# An antibody Fv against a Spirochaetota acetyltransferase

The target is a GNAT-family acetyltransferase from Spirochaetota, possibly one domain of a larger protein. The site is a polar, charge-rich surface of helices, loops and neighboring strands.

Target sequence: MDIEIRREREDDYRKVEELTREAFWDIHFPGCDEHYLVHVLRSHPDFIPELDYVALVDGKIVGNIMYAKAFVENENGERLEVISFGPVSVLPSYQHKGVGTSLIQHSLRQAMNMGHKVVVIYGHPYNYCKYGFVGAKSLNISDENGRFPYSMLAIEIQKGFLNDHKWKFIPSRVYELDAAESEKFDKTFPKKEKGFKPSQEEFRIACHAYVE

Starting Fv: VH: DVQLQESGPSLVKPSQTLSLTCSVTGDSMTNHHDSWIRKFPGNRLEYMGYVFYSGTTNYNPSLKSRISITRDTSKNQYYLDLNSVTTEDTATYYCANGSMAYWGQGTLVTVSA VL: DIVLTQSPATLSVTPGNSVSLSCRASQSIEEELHWYQQKSHESPRLLIKYATERFSGIPSRFSGSGSGTDFTLSINSVETEDFGMYFCQQLFTALRTFGGGTKLEIK

Here is the predicted structure of the unmutated complex.
Amino acid sequence: MDIEIRREREDDYRKVEELTREAFWDIHFPGCDEHYLVHVLRSHPDFIPELDYVALVDGKIVGNIMYAKAFVENENGERLEVISFGPVSVLPSYQHKGVGTSLIQHSLRQAMNMGHKVVVIYGHPYNYCKYGFVGAKSLNISDENGRFPYSMLAIEIQKGFLNDHKWKFIPSRVYELDAAESEKFDKTFPKKEKGFKPSQEEFRIACHAYVE
Amino acid sequence: DVQLQESGPSLVKPSQTLSLTCSVTGDSMTNHHDSWIRKFPGNRLEYMGYVFYSGTTNYNPSLKSRISITRDTSKNQYYLDLNSVTTEDTATYYCANGSMAYWGQGTLVTVSA
Amino acid sequence: DIVLTQSPATLSVTPGNSVSLSCRASQSIEEELHWYQQKSHESPRLLIKYATERFSGIPSRFSGSGSGTDFTLSINSVETEDFGMYFCQQLFTALRTFGGGTKLEIK
């Protein structure tokens, strides 16, 4: 299967929102809001358009990855700019076929070429450690409250910038979505039944899990 | 089928503000960036910046203190204001859509005392 | 800033002959490059989008190739209406810079 990776273009915008809605529907909770996140990311000051990629198979857009700027702040109040990606979406029928791998590896290589240093994300370790991500605690990166979420992962794509400090991750505020606006945006798409999947309980558990 | 047309003064005095309007017809809901470009004597093209449909802007750093690009979606228009012009700002000014496929006809603006 | 270097600055050609125009980027821009034609007193006309994709209505004698840092616009069997300026533009960054242009003129 030949996977093409290229920059997201304006003509792709709605197709990517549709793809994201399909990929995340009922996964974390009944329905989803990740297509709204994609929509608002593109105009947010923290958005990194040079790291906004789509994956194509036979001319069809089947995946997307988007990045935003963030910071880590050390015990001396010094800040280092980092980047974070999310959402990462792959159409269900194209999952587990290397699409997500192609998106992540291509975008990490480009992030390195642009001079970015550290990537911090939330995700299942099983899905990301194969790319060299480690638990953020291993790099002395905590959440804003000084705790170490199980799902918080980081990678140094260039070494020598964290220098053994204790860091707090300060994510972009773009991820603080307005629920009412998200529902309004969702109504611009075809009606889709909300339901239960076991992944919703798994997500709920994971959101409260910490590494000591 | 997108058409763009620039309008505004052809002559501006030094230190004044250059103000141009781009009128768009046939625009679609998928056109998200509205760009301004200028061509200097000697055929050098300079990308000036864009406004996104949300109102967010991105400007050429060389112009950032002097440039403003704004949009009125109710009129299908967007605007260029360039403050404190000098003779070095004499150029043909173009508006273009987000894909850079469709350009206006261009308008020559001369900055002269 | 990404710098696009076009060569040659001027290219003299007899109609009916084929030519290639070069655009080199100072860093990889993947395939994010457009080619434009601009004749005297006209606006730029998009010829090739994304390095290789001919825009609608552009004659098949125009083609684009390349990726990364080295890009070529080819005109097979140049016609008299093809004379004018040719520009490349990168769309990889928000500052969508242009090359300095190649003038195609009659020999």

Numbering is sequential along each chain. All structures and effects described here come from models, and none has been checked by experiment.

Initially, the heavy chain meets target E10, Y13, H39, R42 and S43, while the light chain mainly covers target R7, R9, Y53 and H106. Each step is compared with the reference, the best design so far.

## The loops around target S43, E10 and R9

Step 1 combines heavy-chain S54H with light-chain E30H and Y50F, and predicted binding is much weaker. In the reference, the serine grazes target S43, the glutamate hydrogen-bonds to target Y53 and H106, and the tyrosine rests against target R9. The variant cannot be placed reliably, so its contacts are unknown and the starting design stays.

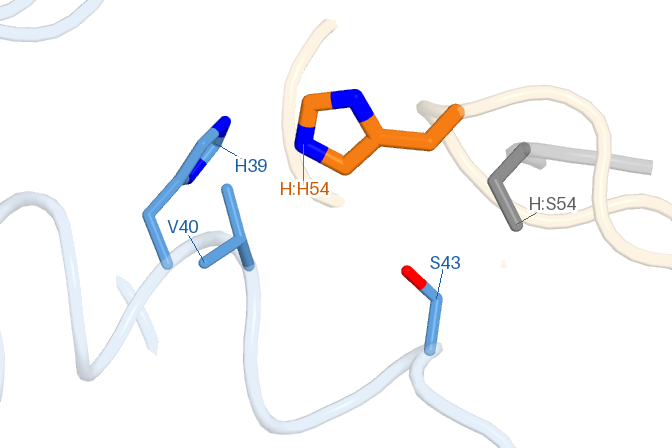
Heavy-chain S54H near target H39, V40 and S43, with the old side chain gray, the new one orange and target residues blue. Dashes in these pictures mark polar contacts in a single prediction; a bond that most other predictions lack is treated as absent in the text.

In step 2, heavy-chain F52T with light-chain L91F is predicted to impair binding severely. The phenylalanine lay against target Y13, R42 and S43, and the leucine just reached target R7. No dependable pose emerges; losing the broad ring is a plausible cause, though added bulk at the leucine could also matter.

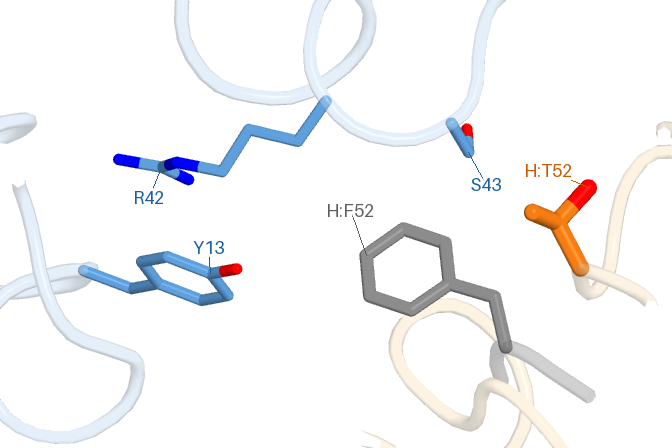
Heavy-chain F52T beside target Y13, R42 and S43.

Heavy-chain G98H, step 3, is predicted to be harmful. The glycine skims target E10, and with histidine the pose becomes uncertain. Perhaps CDR-H3 has no room for a ring here, or needs glycine's flexibility.

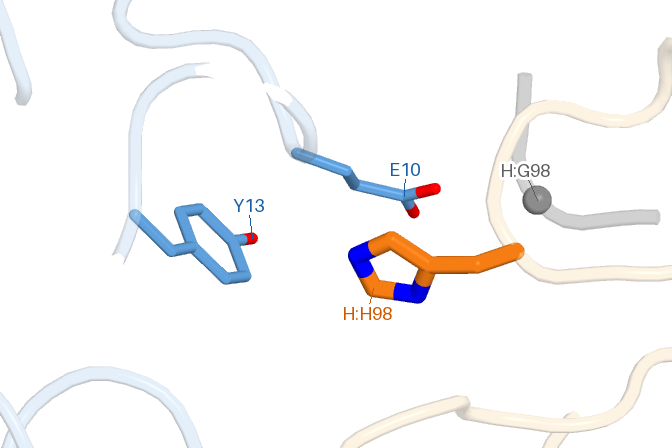
Heavy-chain G98H near target E10 and Y13.

Step 4 pairs light-chain E32Y and Y50K, which are predicted to weaken binding greatly. The original residues lean on target R7 and R9, respectively. Removing an acid and adding a lysine beside these arginines probably invites repulsion, but the model offers no trustworthy pose.

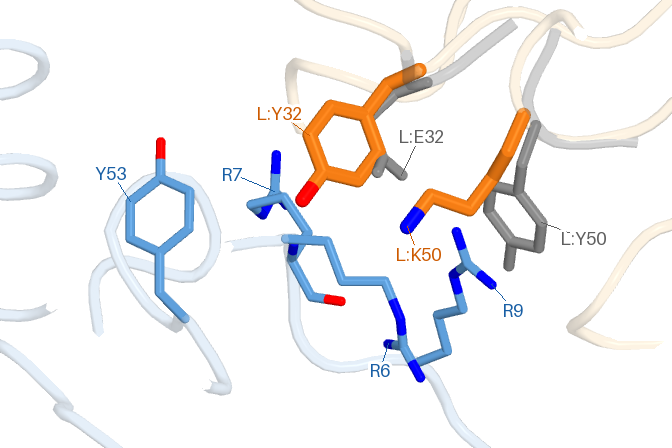
Light-chain E32Y and Y50K laid onto the earlier design's pose, with target R6, R7, R9 and Y53.

Step 5, heavy-chain S54N, is predicted to strengthen binding. Where serine only brushed target S43, asparagine hydrogen-bonds to it, presumably because the amide reaches farther. This design becomes the reference.

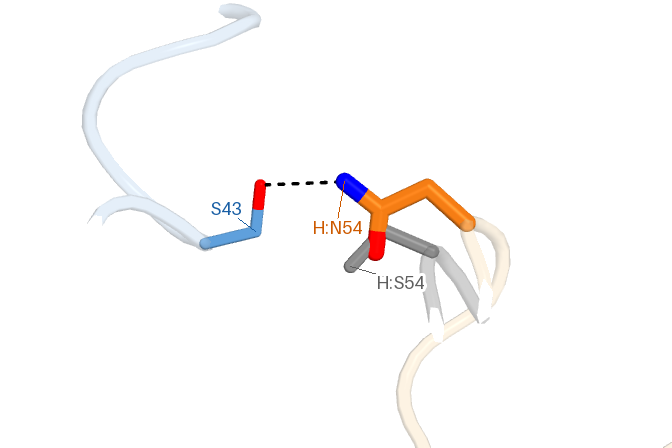
Heavy-chain S54N beside target S43.

With heavy-chain N31T and F52G in step 6, predicted binding is far weaker. The asparagine was marginal to target E10, whereas the phenylalanine covered target Y13, R42 and S43. The pose is again unresolved, which fits a need for the ring without proving it.

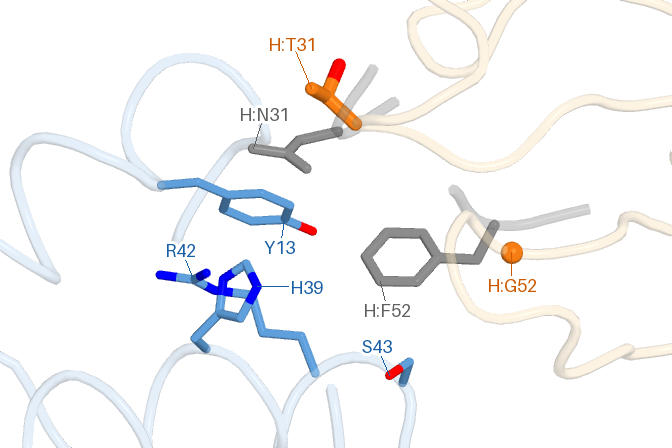
Heavy-chain F52G and N31T, with target Y13, H39, R42 and S43.

Step 7 brings heavy-chain H32K and H33N together with light-chain A94R, and is predicted to be beneficial. The arginine reaches where alanine made no lasting contact, hydrogen-bonding to the backbone of target R42 and lying against target P49. Heavy-chain N33 keeps a hydrogen bond to target E10 but loses histidine's backbone bond, and heavy-chain K32 gives up a glancing contact with E10.

Heavy-chain positions 33 and 52 both let go of target Y13, while heavy-chain Y53 gains a bond to the backbone of target H39. The credit cannot be divided here, and all three mutations enter the reference.

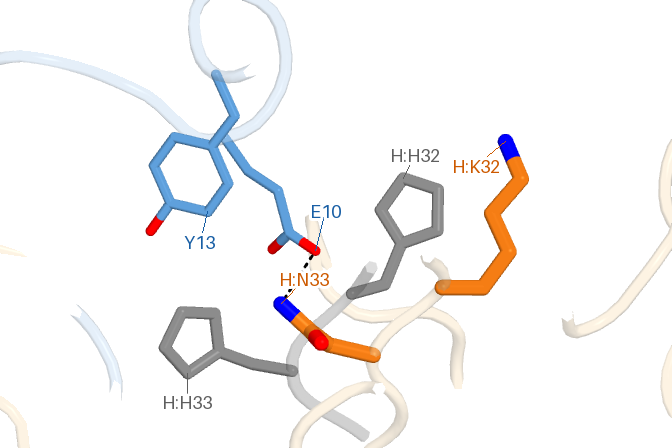
Heavy-chain H33N and H32K near target E10 and Y13.

## CDR-H2 against target H39 and S43

Heavy-chain Y53A and N54I, step 8, are predicted to be strongly deleterious. Alanine loses the tyrosine's packing and hydrogen bonds at target H39. Isoleucine, lacking a polar group, gives up the bond to target S43 and only grazes this helix. Heavy-chain T56 picks up a bond to S43, apparently too little to compensate.

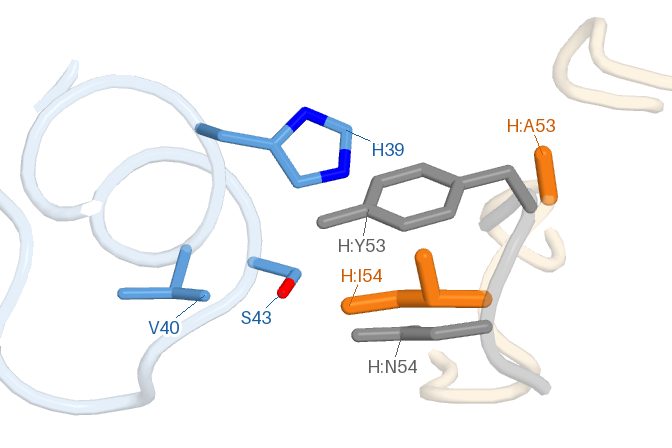
Heavy-chain Y53A and N54I, with target H39, V40 and S43.

In step 9, heavy-chain Y53H is predicted to be neutral. Histidine still lies against target H39 but makes none of the tyrosine's hydrogen bonds, suggesting that the ring matters more than the hydroxyl. The reference keeps tyrosine.

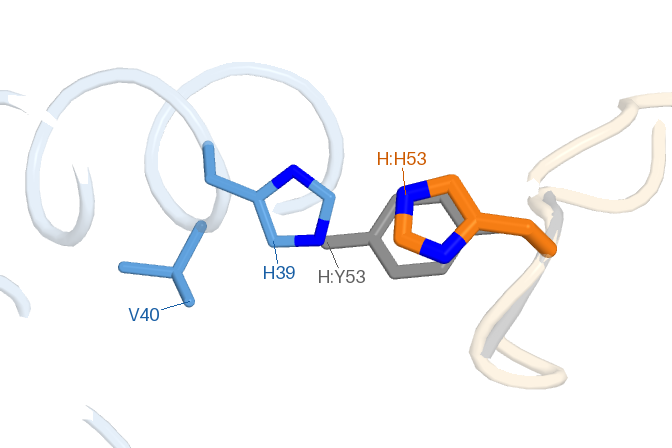
Heavy-chain Y53H beside target H39 and V40.

Step 10, heavy-chain M29I with T56A, is predicted to improve binding. Neither methionine nor isoleucine engages the target, and alanine touches target S43 less than threonine did. The contacts do not explain the gain. Both mutations carry forward.

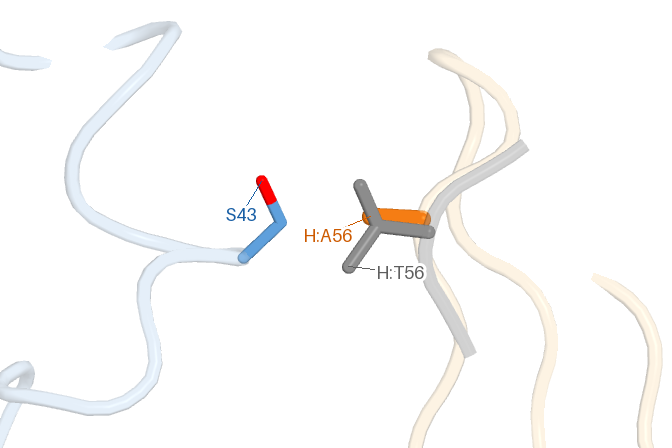
Heavy-chain T56A beside target S43.

## CDR-L3 and the surrounding loops

Step 11 combines heavy-chain N31E with light-chain E32D and T93S, and predicted binding is essentially unchanged. The aspartate turns packing against target R7 into a salt bridge, the serine draws back from target E50, and heavy-chain position 31 stays clear of the target.

Light-chain F92 gains packing with target R7, light-chain E30 loses packing with target Y53, and heavy-chain N33 now bonds to target E10 through backbone instead. These shifts may cancel, and the reference stands.

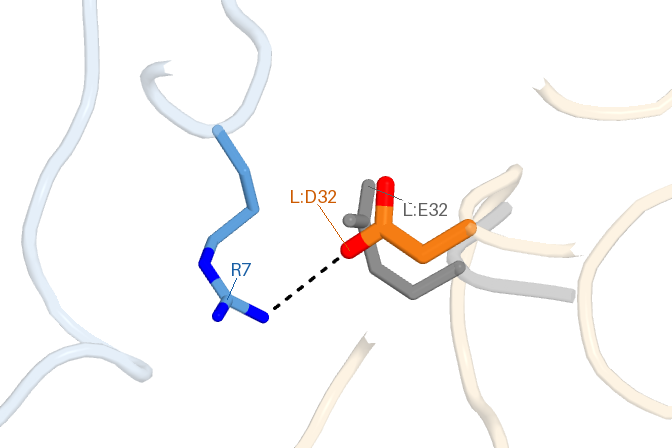
Light-chain E32D beside target R7.

Light-chain Y50F and R94G, step 12, are predicted to be very harmful. Phenylalanine preserves the contact with target R9, and light-chain F92 gains one with target R7. Glycine, however, forfeits the arginine's bonds to the backbone of target R42 and H44 and its packing with target P49, the likelier source of the damage.

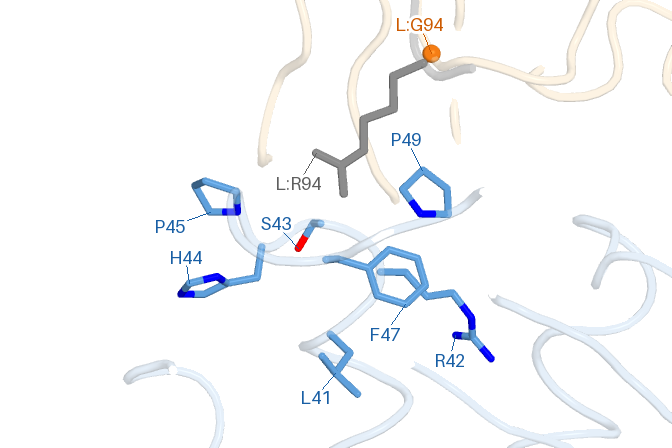
Light-chain R94G, with target L41, R42, S43, H44, P45, F47 and P49.

Predicted binding is weaker with heavy-chain Y53S in step 13. In the current reference, tyrosine nestles against target Y13 and H39 and hydrogen-bonds to target R42 and the H39 backbone. Serine keeps none of this, and heavy-chain N33 also loses packing with target E10. Since histidine was tolerated, the missing ring seems the main cost.

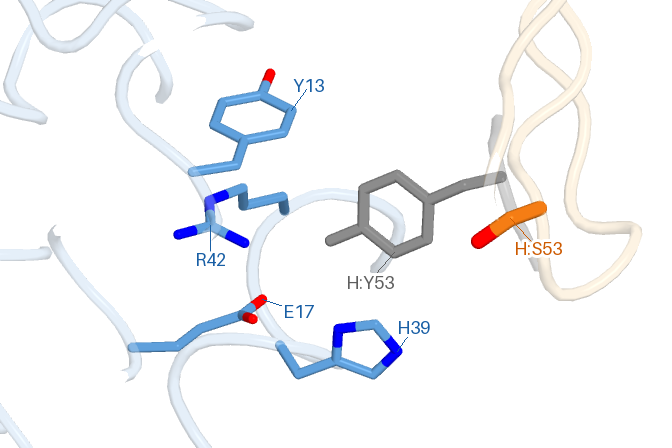
Heavy-chain Y53S, with target Y13, E17, H39 and R42.

Step 14, heavy-chain N58Y with light-chain T93G, is predicted to be helpful. Neither asparagine nor tyrosine holds the target, and glycine retains little of threonine's contact with target E50. Elsewhere, light-chain E30 gains a salt bridge with target R7, and heavy-chain N33 a backbone bond to target E10. The benefit may therefore be indirect, and both mutations join the reference.

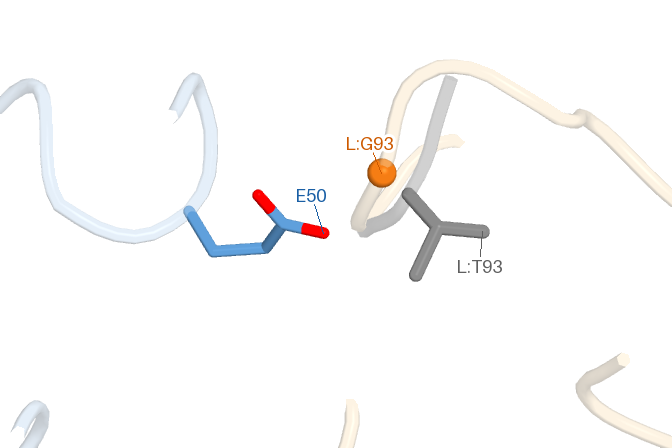
Light-chain T93G beside target E50.

## The patches around target E10 and R42

Step 15 reverts heavy-chain position 33 with N33H, which is predicted to weaken binding. Yet histidine keeps asparagine's contacts, adds a hydrogen bond to target E10, and restores packing with target Y13 for itself and heavy-chain F52. These richer contacts leave the loss unexplained, and asparagine stays.

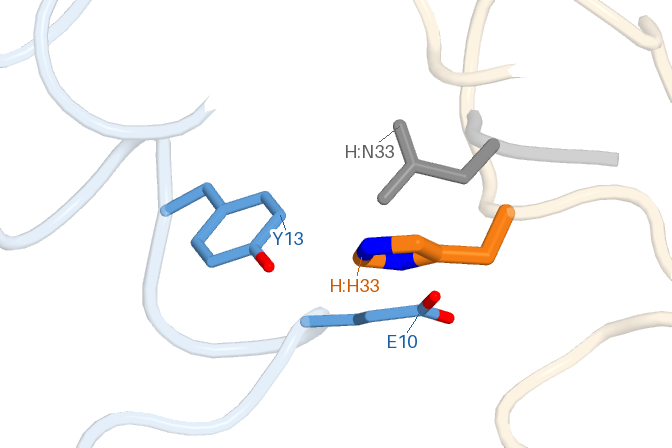
Heavy-chain N33H near target E10 and Y13.

In step 16, heavy-chain F52W with light-chain Y50P and R94S is predicted to impair binding. Tryptophan still covers target R42 and S43, and proline still meets target R9. Serine loses the arginine's backbone bonds and only brushes target P49 and E50, a likely contributor.

Light-chain E30 and E53 also lose their salt bridges to target R7 and R9, respectively, although light-chain E32 gains one to R9 and light-chain F92 settles against R7. The mutations are not kept.

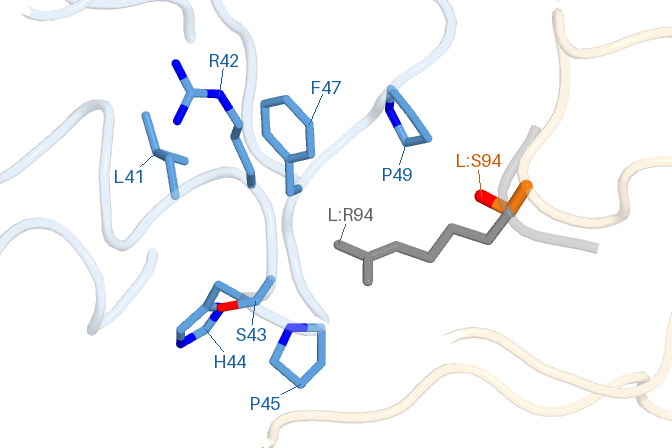
Light-chain R94S, with target L41, R42, S43, H44, P45, F47 and P49.

## The whole interface

The best design comes from step 14, with predicted binding far stronger than at the start. It carries heavy-chain M29I, H32K, H33N, S54N, T56A and N58Y, plus light-chain T93G and A94R. In its confidently modelled interface, heavy-chain K32 also forms a salt bridge with target D11.

Final Fv: VH: DVQLQESGPSLVKPSQTLSLTCSVTGDSITNKNDSWIRKFPGNRLEYMGYVFYNGATYYNPSLKSRISITRDTSKNQYYLDLNSVTTEDTATYYCANGSMAYWGQGTLVTVSA VL: DIVLTQSPATLSVTPGNSVSLSCRASQSIEEELHWYQQKSHESPRLLIKYATERFSGIPSRFSGSGSGTDFTLSINSVETEDFGMYFCQQLFGRLRTFGGGTKLEIK

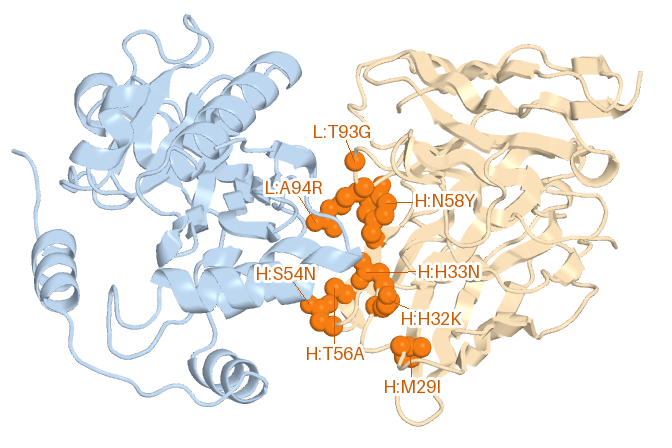
The final complex, with the target pale blue, the binder pale orange and side chains that differ from the start as orange spheres.

The predictions favor a ring at heavy-chain 53 against target H39, asparagine at heavy-chain 54 to bond with target S43, and asparagine over histidine at heavy-chain 33 beside target E10. They also favor phenylalanine at heavy-chain 52 over target R42 and S43, and arginine at light-chain 94 reaching the backbone of target R42 and H44, though neither position was varied alone. Around target R7 and R9, the favored designs keep acids at light-chain 30, 32 and 53 and tyrosine at light-chain 50.

The models argue against small residues at heavy-chain 52 and 53 or light-chain 94, against histidine in place of heavy-chain G98 and, more tentatively, against positive charge facing target R7 and R9.